Scientist: The target is an aspartyl protease from a cyanobacterium.

Target sequence: MIHGYFGDEGQLFFEVELISADGLNMPVDTLLDTGFTGFMAINKQDLDALNWEFISEQRMRTAQGIKIFDIYLGKVILDNQEYEIPVYAGDQLTEILLGSRWLEFLPLVVNFQAGILTLG

Starting nanobody, the first parent sequence: QVQLVESGGGLAKPGGSLRLSCVATGTISYIFLGGWYRQAPGKDRELVAEINEDGDTKYADSVKGRFTISRDDAKNAVYLQMSDLKSEDTAVYYCNIVLLGPPTPRPSLGKYWGQGTRVTVSS

Predicted starting complex, target first:
């Protein structure tokens, strides 16, 4: 299990590691966003150091309309476990998103009153 | 282990129809992306059609209106219905599946290719 932290507006943040195709680990903060139904989304600018394999270009409906995302085969370490997952890359993301697909097999515990935030 | 089982290829006449099937065997959570590629002799492999987890499809311009990709998640299968076949459609067709394996011990995304199935369209 990993421990997260709460943002000033009640956001749910978790630190994970991205693994480049060359094996470089890059710790990053992620925003848990249950409105995103995938595993992870990042800004395209973050791809330069990662050299991940391109899978496909896909259209997605978002709150701001239909957006085009490039999909990459990404590697992530979460709770000392390595995952190979589809990562959505877009132009307008200001945060790295952690999506609801993770919650299908990792329990999320959120208790603002007790200051508890865990995933896994 | 996940394996892809392709079927449905063979010989067709111009204007005919064939239906390609690709079934992913093994314990699978879901198919993220399914697709069909083809390779004619002396040419590069090209995308023919793909379908994502939401059911959105893409087609090569050369097959639009003639080919239809579909999926059956209960069977972990992806299909290519080919209609109005032309000699230019002669190629080896490859299924490409990007899927999520079972959650135990942990889910992992895997990319799999079929062995190829030959489609020959000749008068």
């Amino acid at each position: 299990m990993i421990h997260g932290y709460f943002g000033d507006e009640g956001q749910l943040f978790f630190e994970v590691e991205l693994i480049s195709a060359d094996g470089l680990n890059m710790p990053v903060d992620t925003l848990l966003d249950t409105g995103f139904t995938g595993f992870m989304a990042i800004n395209k600018q973050d791809l330069d150091a990662l050299n991940w394999e391109f899978i496909s270009e896909q259209r997605m409906r978002t709150a701001q309309g239909i957006k085009i995302f490039d999909i990459y085969l990404g590697k992530v370490i979460l709770d000392n476990q390595e995952y190979e997952i589809p990562v959505y890359a877009g132009d307008q993301l200001t945060e790295i998103l952690l999506g609801s697909r993770w919650l299908e097999f990792l329990p999320l515990v959120v208790n603002f009153q007790a200051g508890i935030l865990t995933l896994g | 282990q996940v394996q892809l089982v392709e079927s449905g290829g063979g010989l067709a006449k111009p204007g005919g129809s064939l239906r390609l099937s690709c079934v992913a065997t093994g314990t699978i959570s879901y198919i993220f992306l399914g697709g069909w590629y083809r390779q004619a002799p002396g040419k590069d492999r090209e995308l023919v059609a793909e379908i994502n987890e939401d059911g959105d499809t893409k087609y090569a311009d050369s097959v639009k209106g003639r080919f239809t990709i579909s999926r059956d998640d209960a069977k972990n299968a992806v299909y290519l219905q080919m209609s109005d076949l032309k000699s230019e459609d002669t190629a080896v067709y490859y299924c490409n599946i990007v899927l999520l394996g079972p959650p135990t011990p942990r889910p992992s995304l895997g990319k799999y290719w079929g062995q190829g199935t030959r489609v020959t369209v000749s008068s």

Colleague: The complexes are computed models, and the effect of each sequence change is inferred from how a structure prediction model scores the interface; nothing here is measured.

Scientist: Step 1 is K111R, in the binder's CDR3, counting residues sequentially along the chain. Lys111 forms a salt bridge with the target's Glu53. Tell me whether K111R leaves the binder binding the target better or worse than the parent sequence.

Colleague: Better, according to the prediction. Arg111 keeps the salt bridge to the target's Glu53 and adds a hydrogen bond to the backbone of the target's Ile55. Both side chains are positively charged, so the extra hydrogen bond is the likely gain. Arg111 joins the parent sequence.

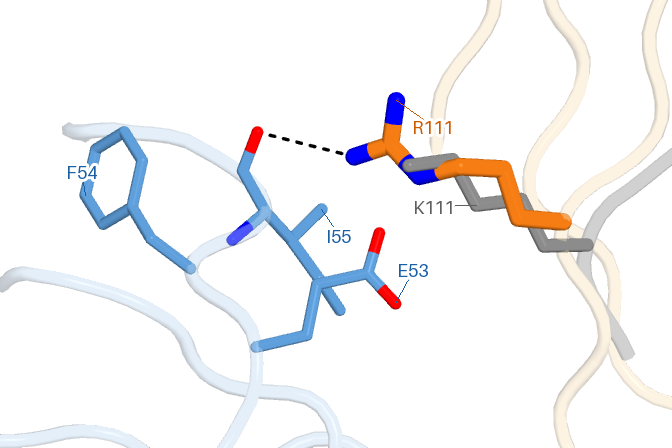
K111R in close-up, with the old side chain in gray, the new one in orange and the target's Glu53, Phe54 and Ile55 in blue. The close-ups each come from a single predicted structure, whose polar contacts are dashed; a bond that most other predictions lack is treated as absent in the text.

Scientist: Step 2 pairs Y30F in CDR1 with E50R in CDR2. Tyr30 packs on the target's Arg101 and hydrogen-bonds to it, while the binder's Glu50 hydrogen-bonds to the target's Ser56 and Gln58. Would this double mutant be preferred over the parent sequence for engaging the target?

Colleague: No, the parent sequence is predicted to bind far better. The model doesn't settle on a pose for the double mutant, so there are no new contacts to read. E50R reverses a charge and Y30F removes a hydroxyl; either could plausibly hurt, and this step can't separate them. The parent sequence stays as it is.

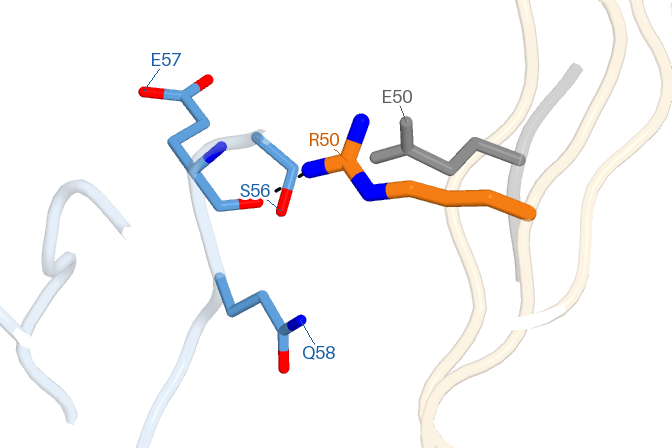
The E50R site, with the target's Ser56, Glu57 and Gln58.

Scientist: Step 3 returns to position 30 with Y30H alone. Tyr30 still packs on and hydrogen-bonds to the target's Arg101. Does Y30H affect how the binder binds the target?

Colleague: It seems to: predicted binding improves. Yet His30 makes only slight contact with the target's Arg101, and the hydrogen bond is gone. The contacts don't explain the gain. They do suggest that the old link to Arg101 isn't essential. His30 is carried forward.

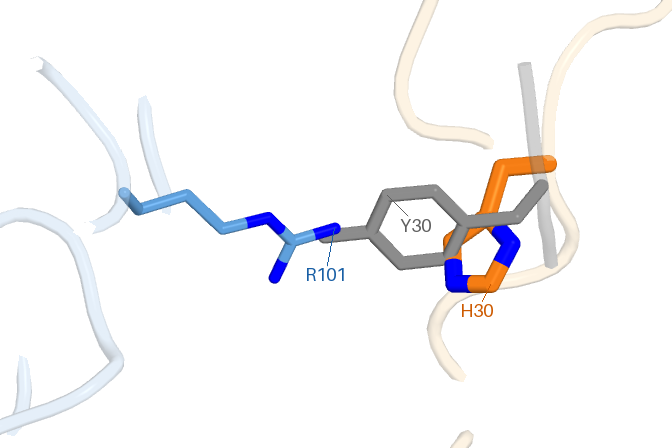
Y30H beside the target's Arg101.

Scientist: Step 4 is N52T, in CDR2. Asn52 hydrogen-bonds to the target's Gln58. Is N52T harmful or helpful?

Colleague: Harmful, apparently; the model expects weaker binding. Thr52 still packs against the target's Gln58, but the hydrogen bond is lost. Asn's amide probably suits the polar Gln58 better than Thr's smaller side chain does. Asn52 stays.

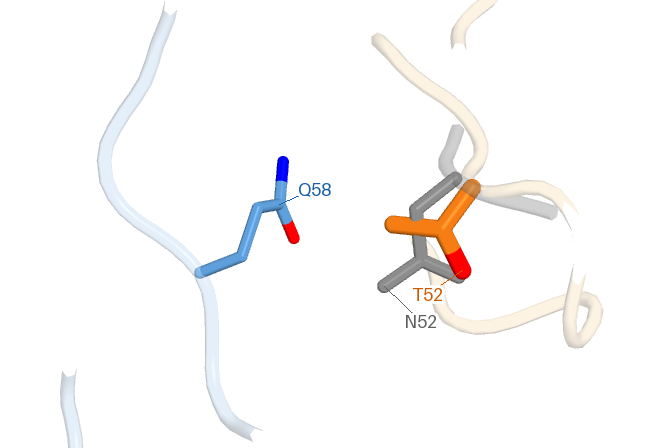
N52T and the target's Gln58.

Scientist: Step 5 combines N52D with three CDR3 mutations: V98L, S108A and R111Y. Asn52 hydrogen-bonds to the target's Gln58, and Arg111 holds the salt bridge to the target's Glu53. Val98 and Ser108 only graze the target's Ile55 and Glu84. Tell me whether the set leaves the binder binding the target better or worse than the parent sequence.

Colleague: Far worse, as predicted. No reliable pose emerges, so the new side chains' contacts are unknown. R111Y removes the positive charge facing the target's Glu53, which may contribute, but four mutations arrive together and the blame can't be assigned. None is kept.

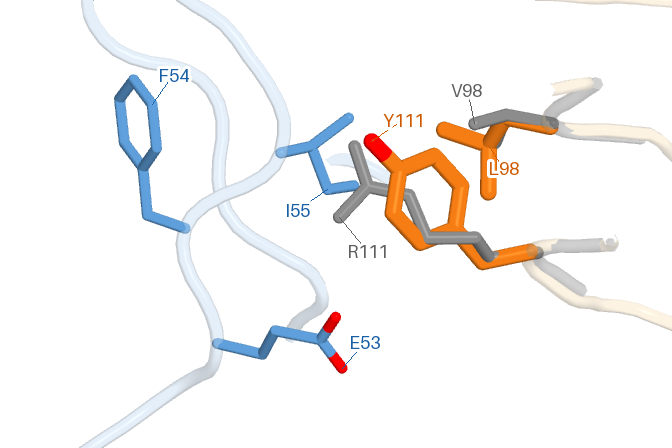
R111Y and V98L laid onto the earlier design's pose, near the target's Glu53, Phe54 and Ile55.

Scientist: Step 6 is F32L, a single mutation in CDR1. Phe32 packs on the target's Ile71 and Pro86. Would the F32L variant be preferred over the parent sequence for engaging the target?

Colleague: No, the parent sequence is predicted to bind far better. Leu32 reaches Pro86 but loses Ile71. Nearby, the binder's Glu50 loses its hydrogen bonds to the target's Ser56 and Gln58, and Asn52 trades its bond to Gln58 for one to the backbone of the target's Glu57. New contacts from the binder's Leu33 and Glu53 don't make up for this. Leu is smaller than Phe and not aromatic, so it probably fills the greasy site less well. Phe32 stays.

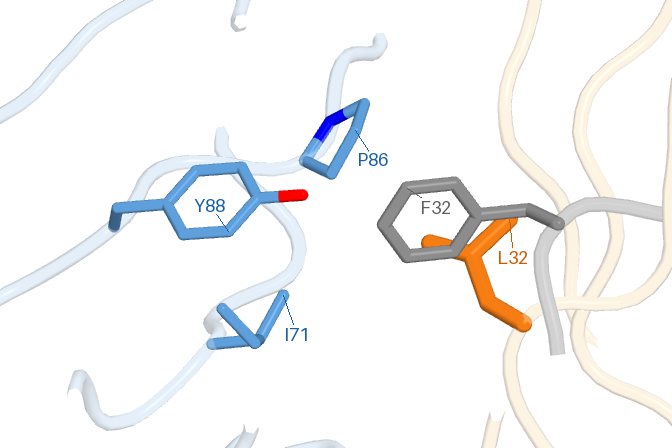
F32L with the target's Ile71, Pro86 and Tyr88.

Scientist: Step 7 is P107R, in CDR3. Pro107 packs on the target's Phe39, Tyr83 and Phe105. Does P107R affect how the binder binds the target?

Colleague: It doesn't appear to; predicted binding is about the same. Arg107 still packs on Phe39 and Tyr83, and its backbone hydrogen-bonds with the backbone of the target's Glu84. Against that, contact with Phe105 is lost, and the neighboring Arg106 no longer packs on Tyr83. The gains and losses may roughly cancel. Pro107 remains in the parent sequence.

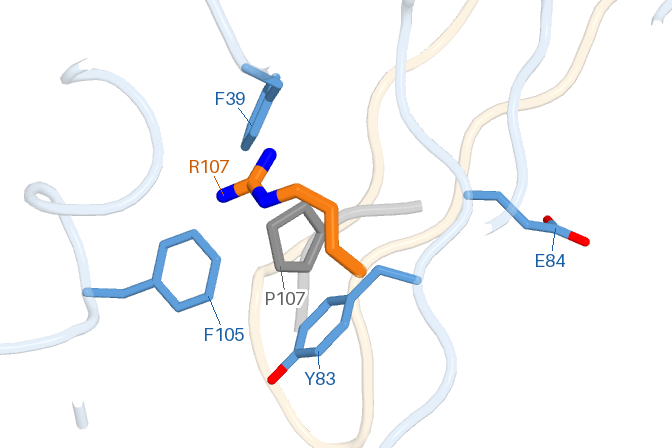
P107R among the target's Phe39, Tyr83, Glu84 and Phe105.

Scientist: Step 8 combines E50S in CDR2 with L100E, P103W and P107V in CDR3. Glu50 hydrogen-bonds to the target's Ser56 and Gln58. Leu100 packs on the target's Phe39, Pro103 on Phe105, and Pro107 on Phe39, Tyr83 and Phe105. Is the combination harmful or helpful?

Colleague: Harmful, apparently, and the predicted loss is large. The model gives no pose firm enough to show new contacts. L100E would place a negative charge where a greasy side chain meets Phe39, a plausible problem, though the other three mutations could matter as much. The parent sequence is unchanged.

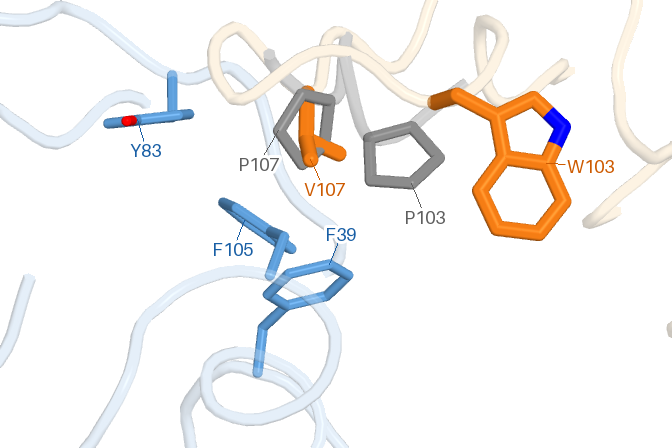
P107V and P103W near the target's Phe39, Tyr83 and Phe105.

Scientist: Step 9 joins E53Y in CDR2 to L100Q, S108R and L109M in CDR3. The binder's Glu53 forms a salt bridge with the target's Arg101, and Leu100 packs on Phe39. Ser108 grazes the target's Glu84. Leu109 packs on the target's Leu73, Ile85 and Pro86, and pairs backbone to backbone with Glu84. Tell me whether this set leaves the binder binding the target better or worse than the parent sequence.

Colleague: Far worse, the model predicts, again without a trustworthy pose. E53Y gives up the negative charge opposite Arg101, which may be part of the cost. The step can't isolate it, so the parent sequence stands.

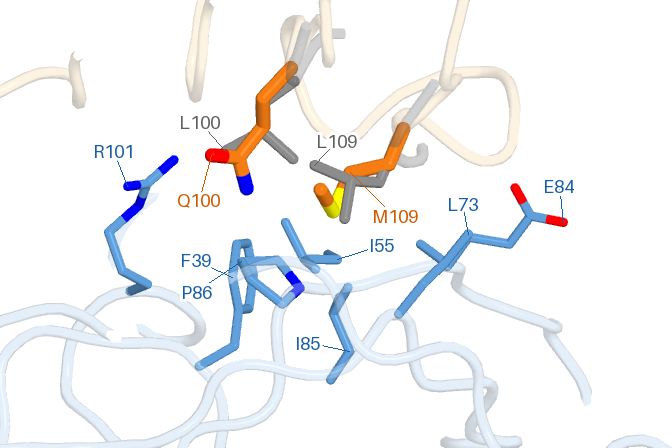
L109M and L100Q, with the target's Phe39, Ile55, Leu73, Glu84, Ile85, Pro86 and Arg101.

Scientist: Step 10 makes E53D in CDR2, plus L100P, P103R and R106I in CDR3. The binder's Glu53 bridges to the target's Arg101, Leu100 packs on Phe39, and Pro103 packs on Phe105. Arg106 packs on the target's Tyr83 and hydrogen-bonds to the backbone of Glu82. Would this variant be preferred over the parent sequence for engaging the target?

Colleague: No, the parent sequence is expected to bind far better. The interface isn't resolved with any confidence. E53D keeps its charge, whereas R106I swaps a charged side chain for a greasy one that cannot make the old hydrogen bond. That makes R106I a reasonable suspect, no more. Nothing is carried forward.

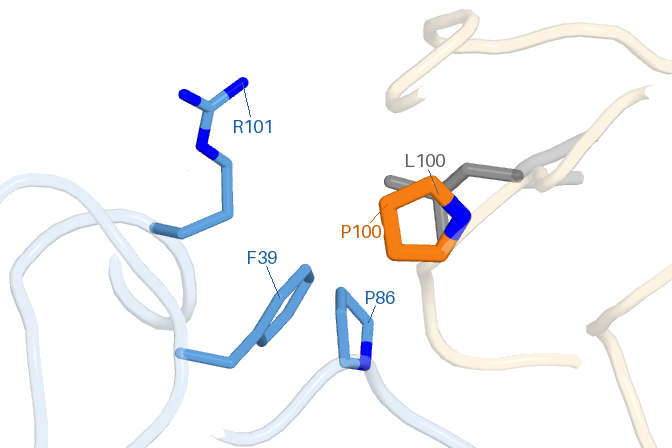
L100P near the target's Phe39, Pro86 and Arg101.

Scientist: Step 11 brings together F32Y, N52T, S108T and R111K. Phe32 packs on the target's Ile71 and Pro86, Asn52 hydrogen-bonds to Gln58, Ser108 grazes Glu84, and Arg111 bridges to the target's Glu53. Does this set affect how the binder binds the target?

Colleague: It seems to: predicted binding weakens greatly. There is no dependable pose to examine. N52T is already predicted to be harmful alone, and R111K reverses the helpful change of step 1, so both probably contribute. The shares of F32Y and S108T remain unknown. The parent sequence holds.

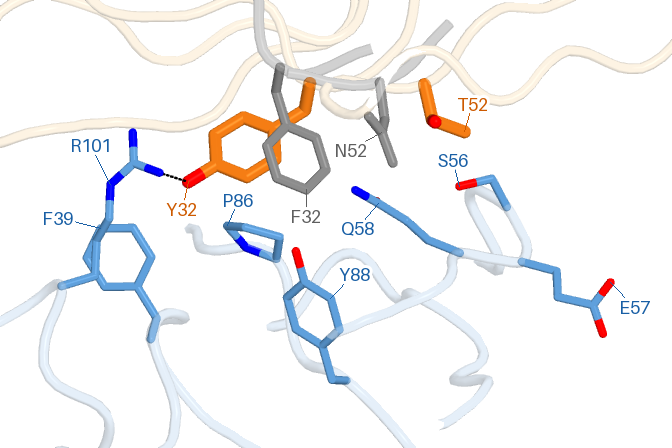
F32Y and N52T, with the target's Phe39, Ser56, Glu57, Gln58, Pro86, Tyr88 and Arg101.

Scientist: Step 12 pairs F32I with K58Y, in CDR2. Phe32 packs on the target's Ile71 and Pro86, and Lys58 hydrogen-bonds to the backbone of the target's Glu57. Is the pair harmful or helpful?

Colleague: Harmful, apparently, with a large predicted loss. Ile32 keeps Pro86 but not Ile71, though the binder's Leu33 now packs there. Tyr58 packs on the target's Arg59 in place of the hydrogen bond to Glu57, and the binder's Glu50 loses its bond to Gln58. Ile32 repeats Leu32's lost contact, which hints that a smaller, non-aromatic side chain falls short here; K58Y's share is unresolved. Both old residues stay.

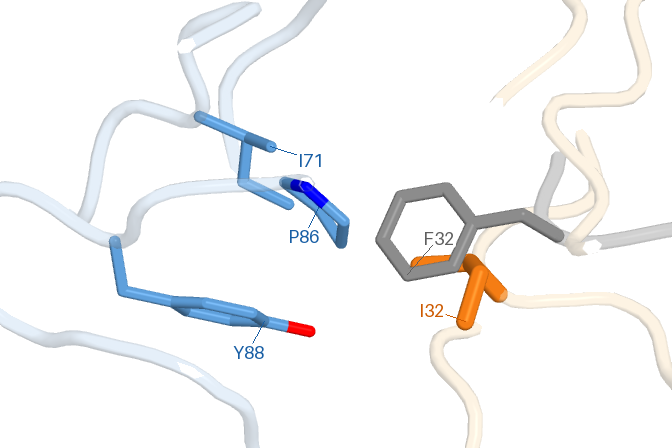
F32I with the target's Ile71, Pro86 and Tyr88.

Scientist: Step 13 has F32Y, E53P, L100V and P107L. Phe32 packs on the target's Ile71 and Pro86, and the binder's Glu53 bridges to Arg101. Leu100 packs on Phe39, and Pro107 on Phe39, Tyr83 and Phe105. Tell me whether the set leaves the binder binding the target better or worse than the parent sequence.

Colleague: Far worse, in the model's estimate, and the pose is too uncertain to yield contacts. E53P removes the charge that faces Arg101, a possible cause among four. The parent sequence doesn't change.

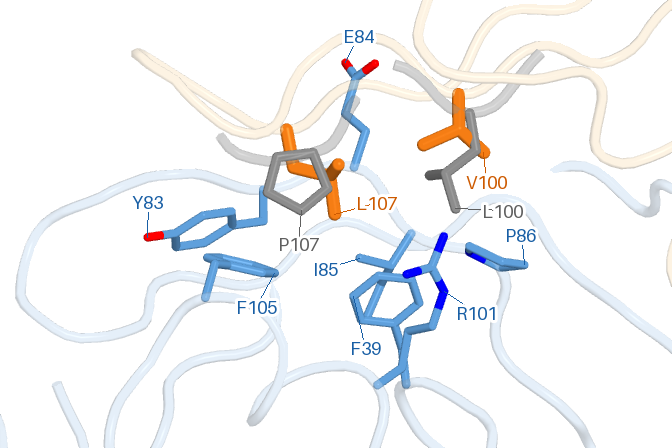
P107L and L100V, with the target's Phe39, Tyr83, Glu84, Ile85, Pro86, Arg101 and Phe105.

Scientist: Step 14 combines F32M and L33Y in CDR1 with P103F and P107M in CDR3. Phe32 packs on the target's Ile71 and Pro86, while Leu33 only grazes Ile55, Ser56 and Gln58. Pro103 packs on Phe105, and Pro107 on Phe39, Tyr83 and Phe105. Would this variant be preferred over the parent sequence for engaging the target?

Colleague: No, the parent sequence is predicted to bind better. Phe103 gains packing on the target's Phe39, Tyr83 and Trp102, and Tyr33 packs on Ile55 and Ser56. But Met32 loses Ile71, Met107 keeps only Phe39 plus a backbone hydrogen bond with Glu84, and the binder's Glu50 loses its bonds to Ser56 and Gln58. More aromatic contact apparently doesn't offset those losses, though no single mutation can be blamed. None is retained.

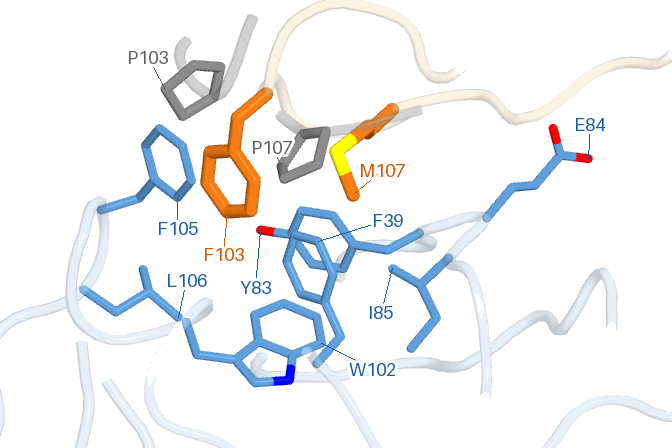
P107M and P103F, with the target's Phe39, Tyr83, Glu84, Ile85, Trp102, Phe105 and Leu106.

Scientist: Step 15 pairs L100Y with P107I. Leu100 packs on the target's Phe39, and Pro107 on Phe39, Tyr83 and Phe105. Does this pair affect how the binder binds the target?

Colleague: It seems to: predicted binding improves. Tyr100 keeps Phe39 and adds Pro86, while Ile107 holds all three of Pro107's contacts. Val98 now packs on the target's Ile55, and Ser108 hydrogen-bonds to Glu84. The added greasy contact probably helps, but the credit belongs to the pair. Tyr100 and Ile107 both enter the parent sequence.

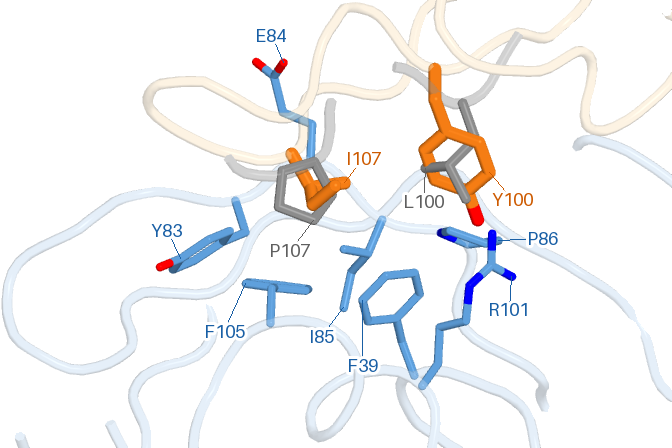
P107I and L100Y, with the target's Phe39, Tyr83, Glu84, Ile85, Pro86, Arg101 and Phe105.

Scientist: Step 16 makes I28V in CDR1, E50D in CDR2, and Y100L and S108T in CDR3. Ile28 has no steady contact with the target. Glu50 hydrogen-bonds to the target's Ser56 and Gln58, Tyr100 packs on Phe39 and Pro86, and Ser108 hydrogen-bonds to Glu84. Is the set harmful or helpful?

Colleague: Helpful, apparently; the model favors it over the parent sequence. Asp50 keeps both hydrogen bonds, as its matching charge and polarity would allow. Leu100 packs on Phe39 alone, Thr108 merely brushes Glu84, and Val98 loses Ile55. Arg106 gains packing on the target's Gln81. With contacts both lost and gained, the source of the improvement is unclear. All four mutations are carried forward, so position 100 is Leu again.

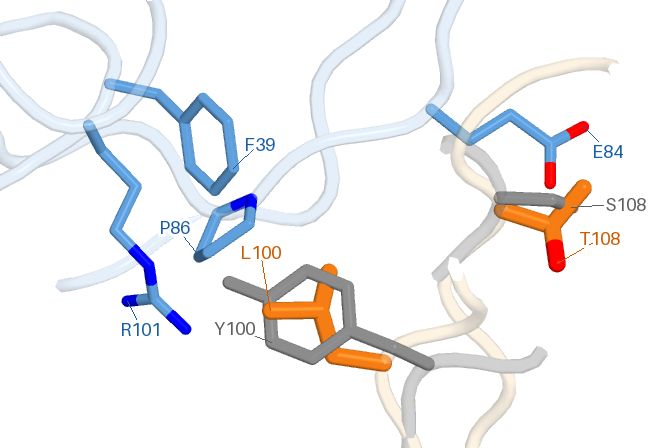
Y100L and S108T, with the target's Phe39, Glu84, Pro86 and Arg101.

Scientist: Step 17 is L109Y, in CDR3. Leu109 packs on the target's Leu73, Glu84, Ile85 and Pro86. Tell me whether L109Y leaves the binder binding the target better or worse than the parent sequence.

Colleague: Far worse, by prediction. Tyr109 still packs on Leu73, Ile85 and Pro86 but loses Glu84, and Arg106 no longer packs on Gln81. Those losses look small beside the predicted drop. Tyr's extra bulk and polar hydroxyl may suit this greasy site poorly. Leu109 stays.

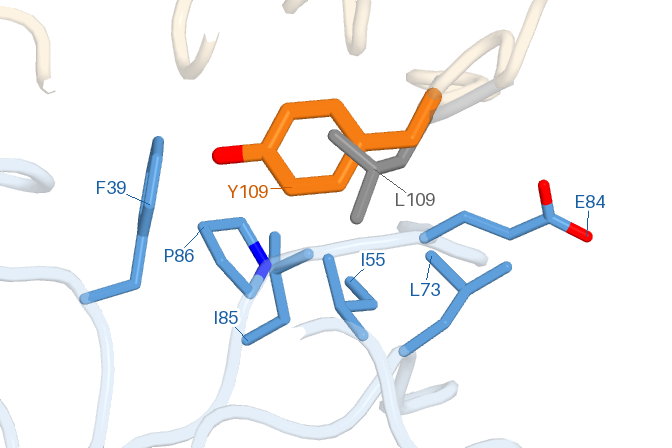
L109Y, with the target's Phe39, Ile55, Leu73, Glu84, Ile85 and Pro86.

Scientist: Which sequence comes out best overall?

Colleague: The one from step 16, predicted to bind far better than the starting nanobody. It carries I28V, Y30H, E50D, P107I, S108T and K111R.

Final sequence: QVQLVESGGGLAKPGGSLRLSCVATGTVSHIFLGGWYRQAPGKDRELVADINEDGDTKYADSVKGRFTISRDDAKNAVYLQMSDLKSEDTAVYYCNIVLLGPPTPRITLGRYWGQGTRVTVSS

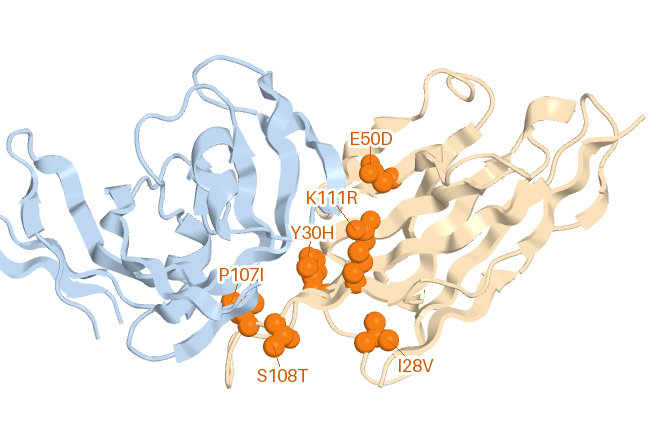
The whole final complex, with the target in pale blue, the binder in pale orange and the side chains that differ from the start as orange spheres.

Scientist: So what does this target want from a binder?

Colleague: The predictions favor a greasy core ringed by matched charges and hydrogen bonds. In the core, Phe32 sits on the target's Ile71 and Pro86. Leu alone is much worse there, and Ile, Met and Tyr appear only in losing combinations. Leu109 should stay greasy and not become Tyr. Leu100 meets Phe39; Tyr also works there in one favorable pair, while Glu, Gln, Pro and Val occur only in losing sets. Position 107 is more forgiving: Arg matches Pro, and Ile belongs to a winning pair.

Around the core, position 50 favors an acid, Glu or Asp, facing Ser56 and Gln58. Asn52 is preferred to Thr opposite Gln58. Position 111 favors a positive charge near the target's Glu53, with Arg ahead of Lys. The binder's Glu53 pairs with the target's Arg101, and Lys58 and Arg106 bond to the target's backbone; their replacements all lose, but always in company, so their individual worth is untested. Position 30 can give up its grip on Arg101, since His is favored over Tyr.

What to avoid, then, is shrinking Phe32, putting Tyr at 109, or giving up Asn52's hydrogen bond. Changing several contact residues at once is also risky: most such sets lose, and they rarely reveal which mutation is at fault.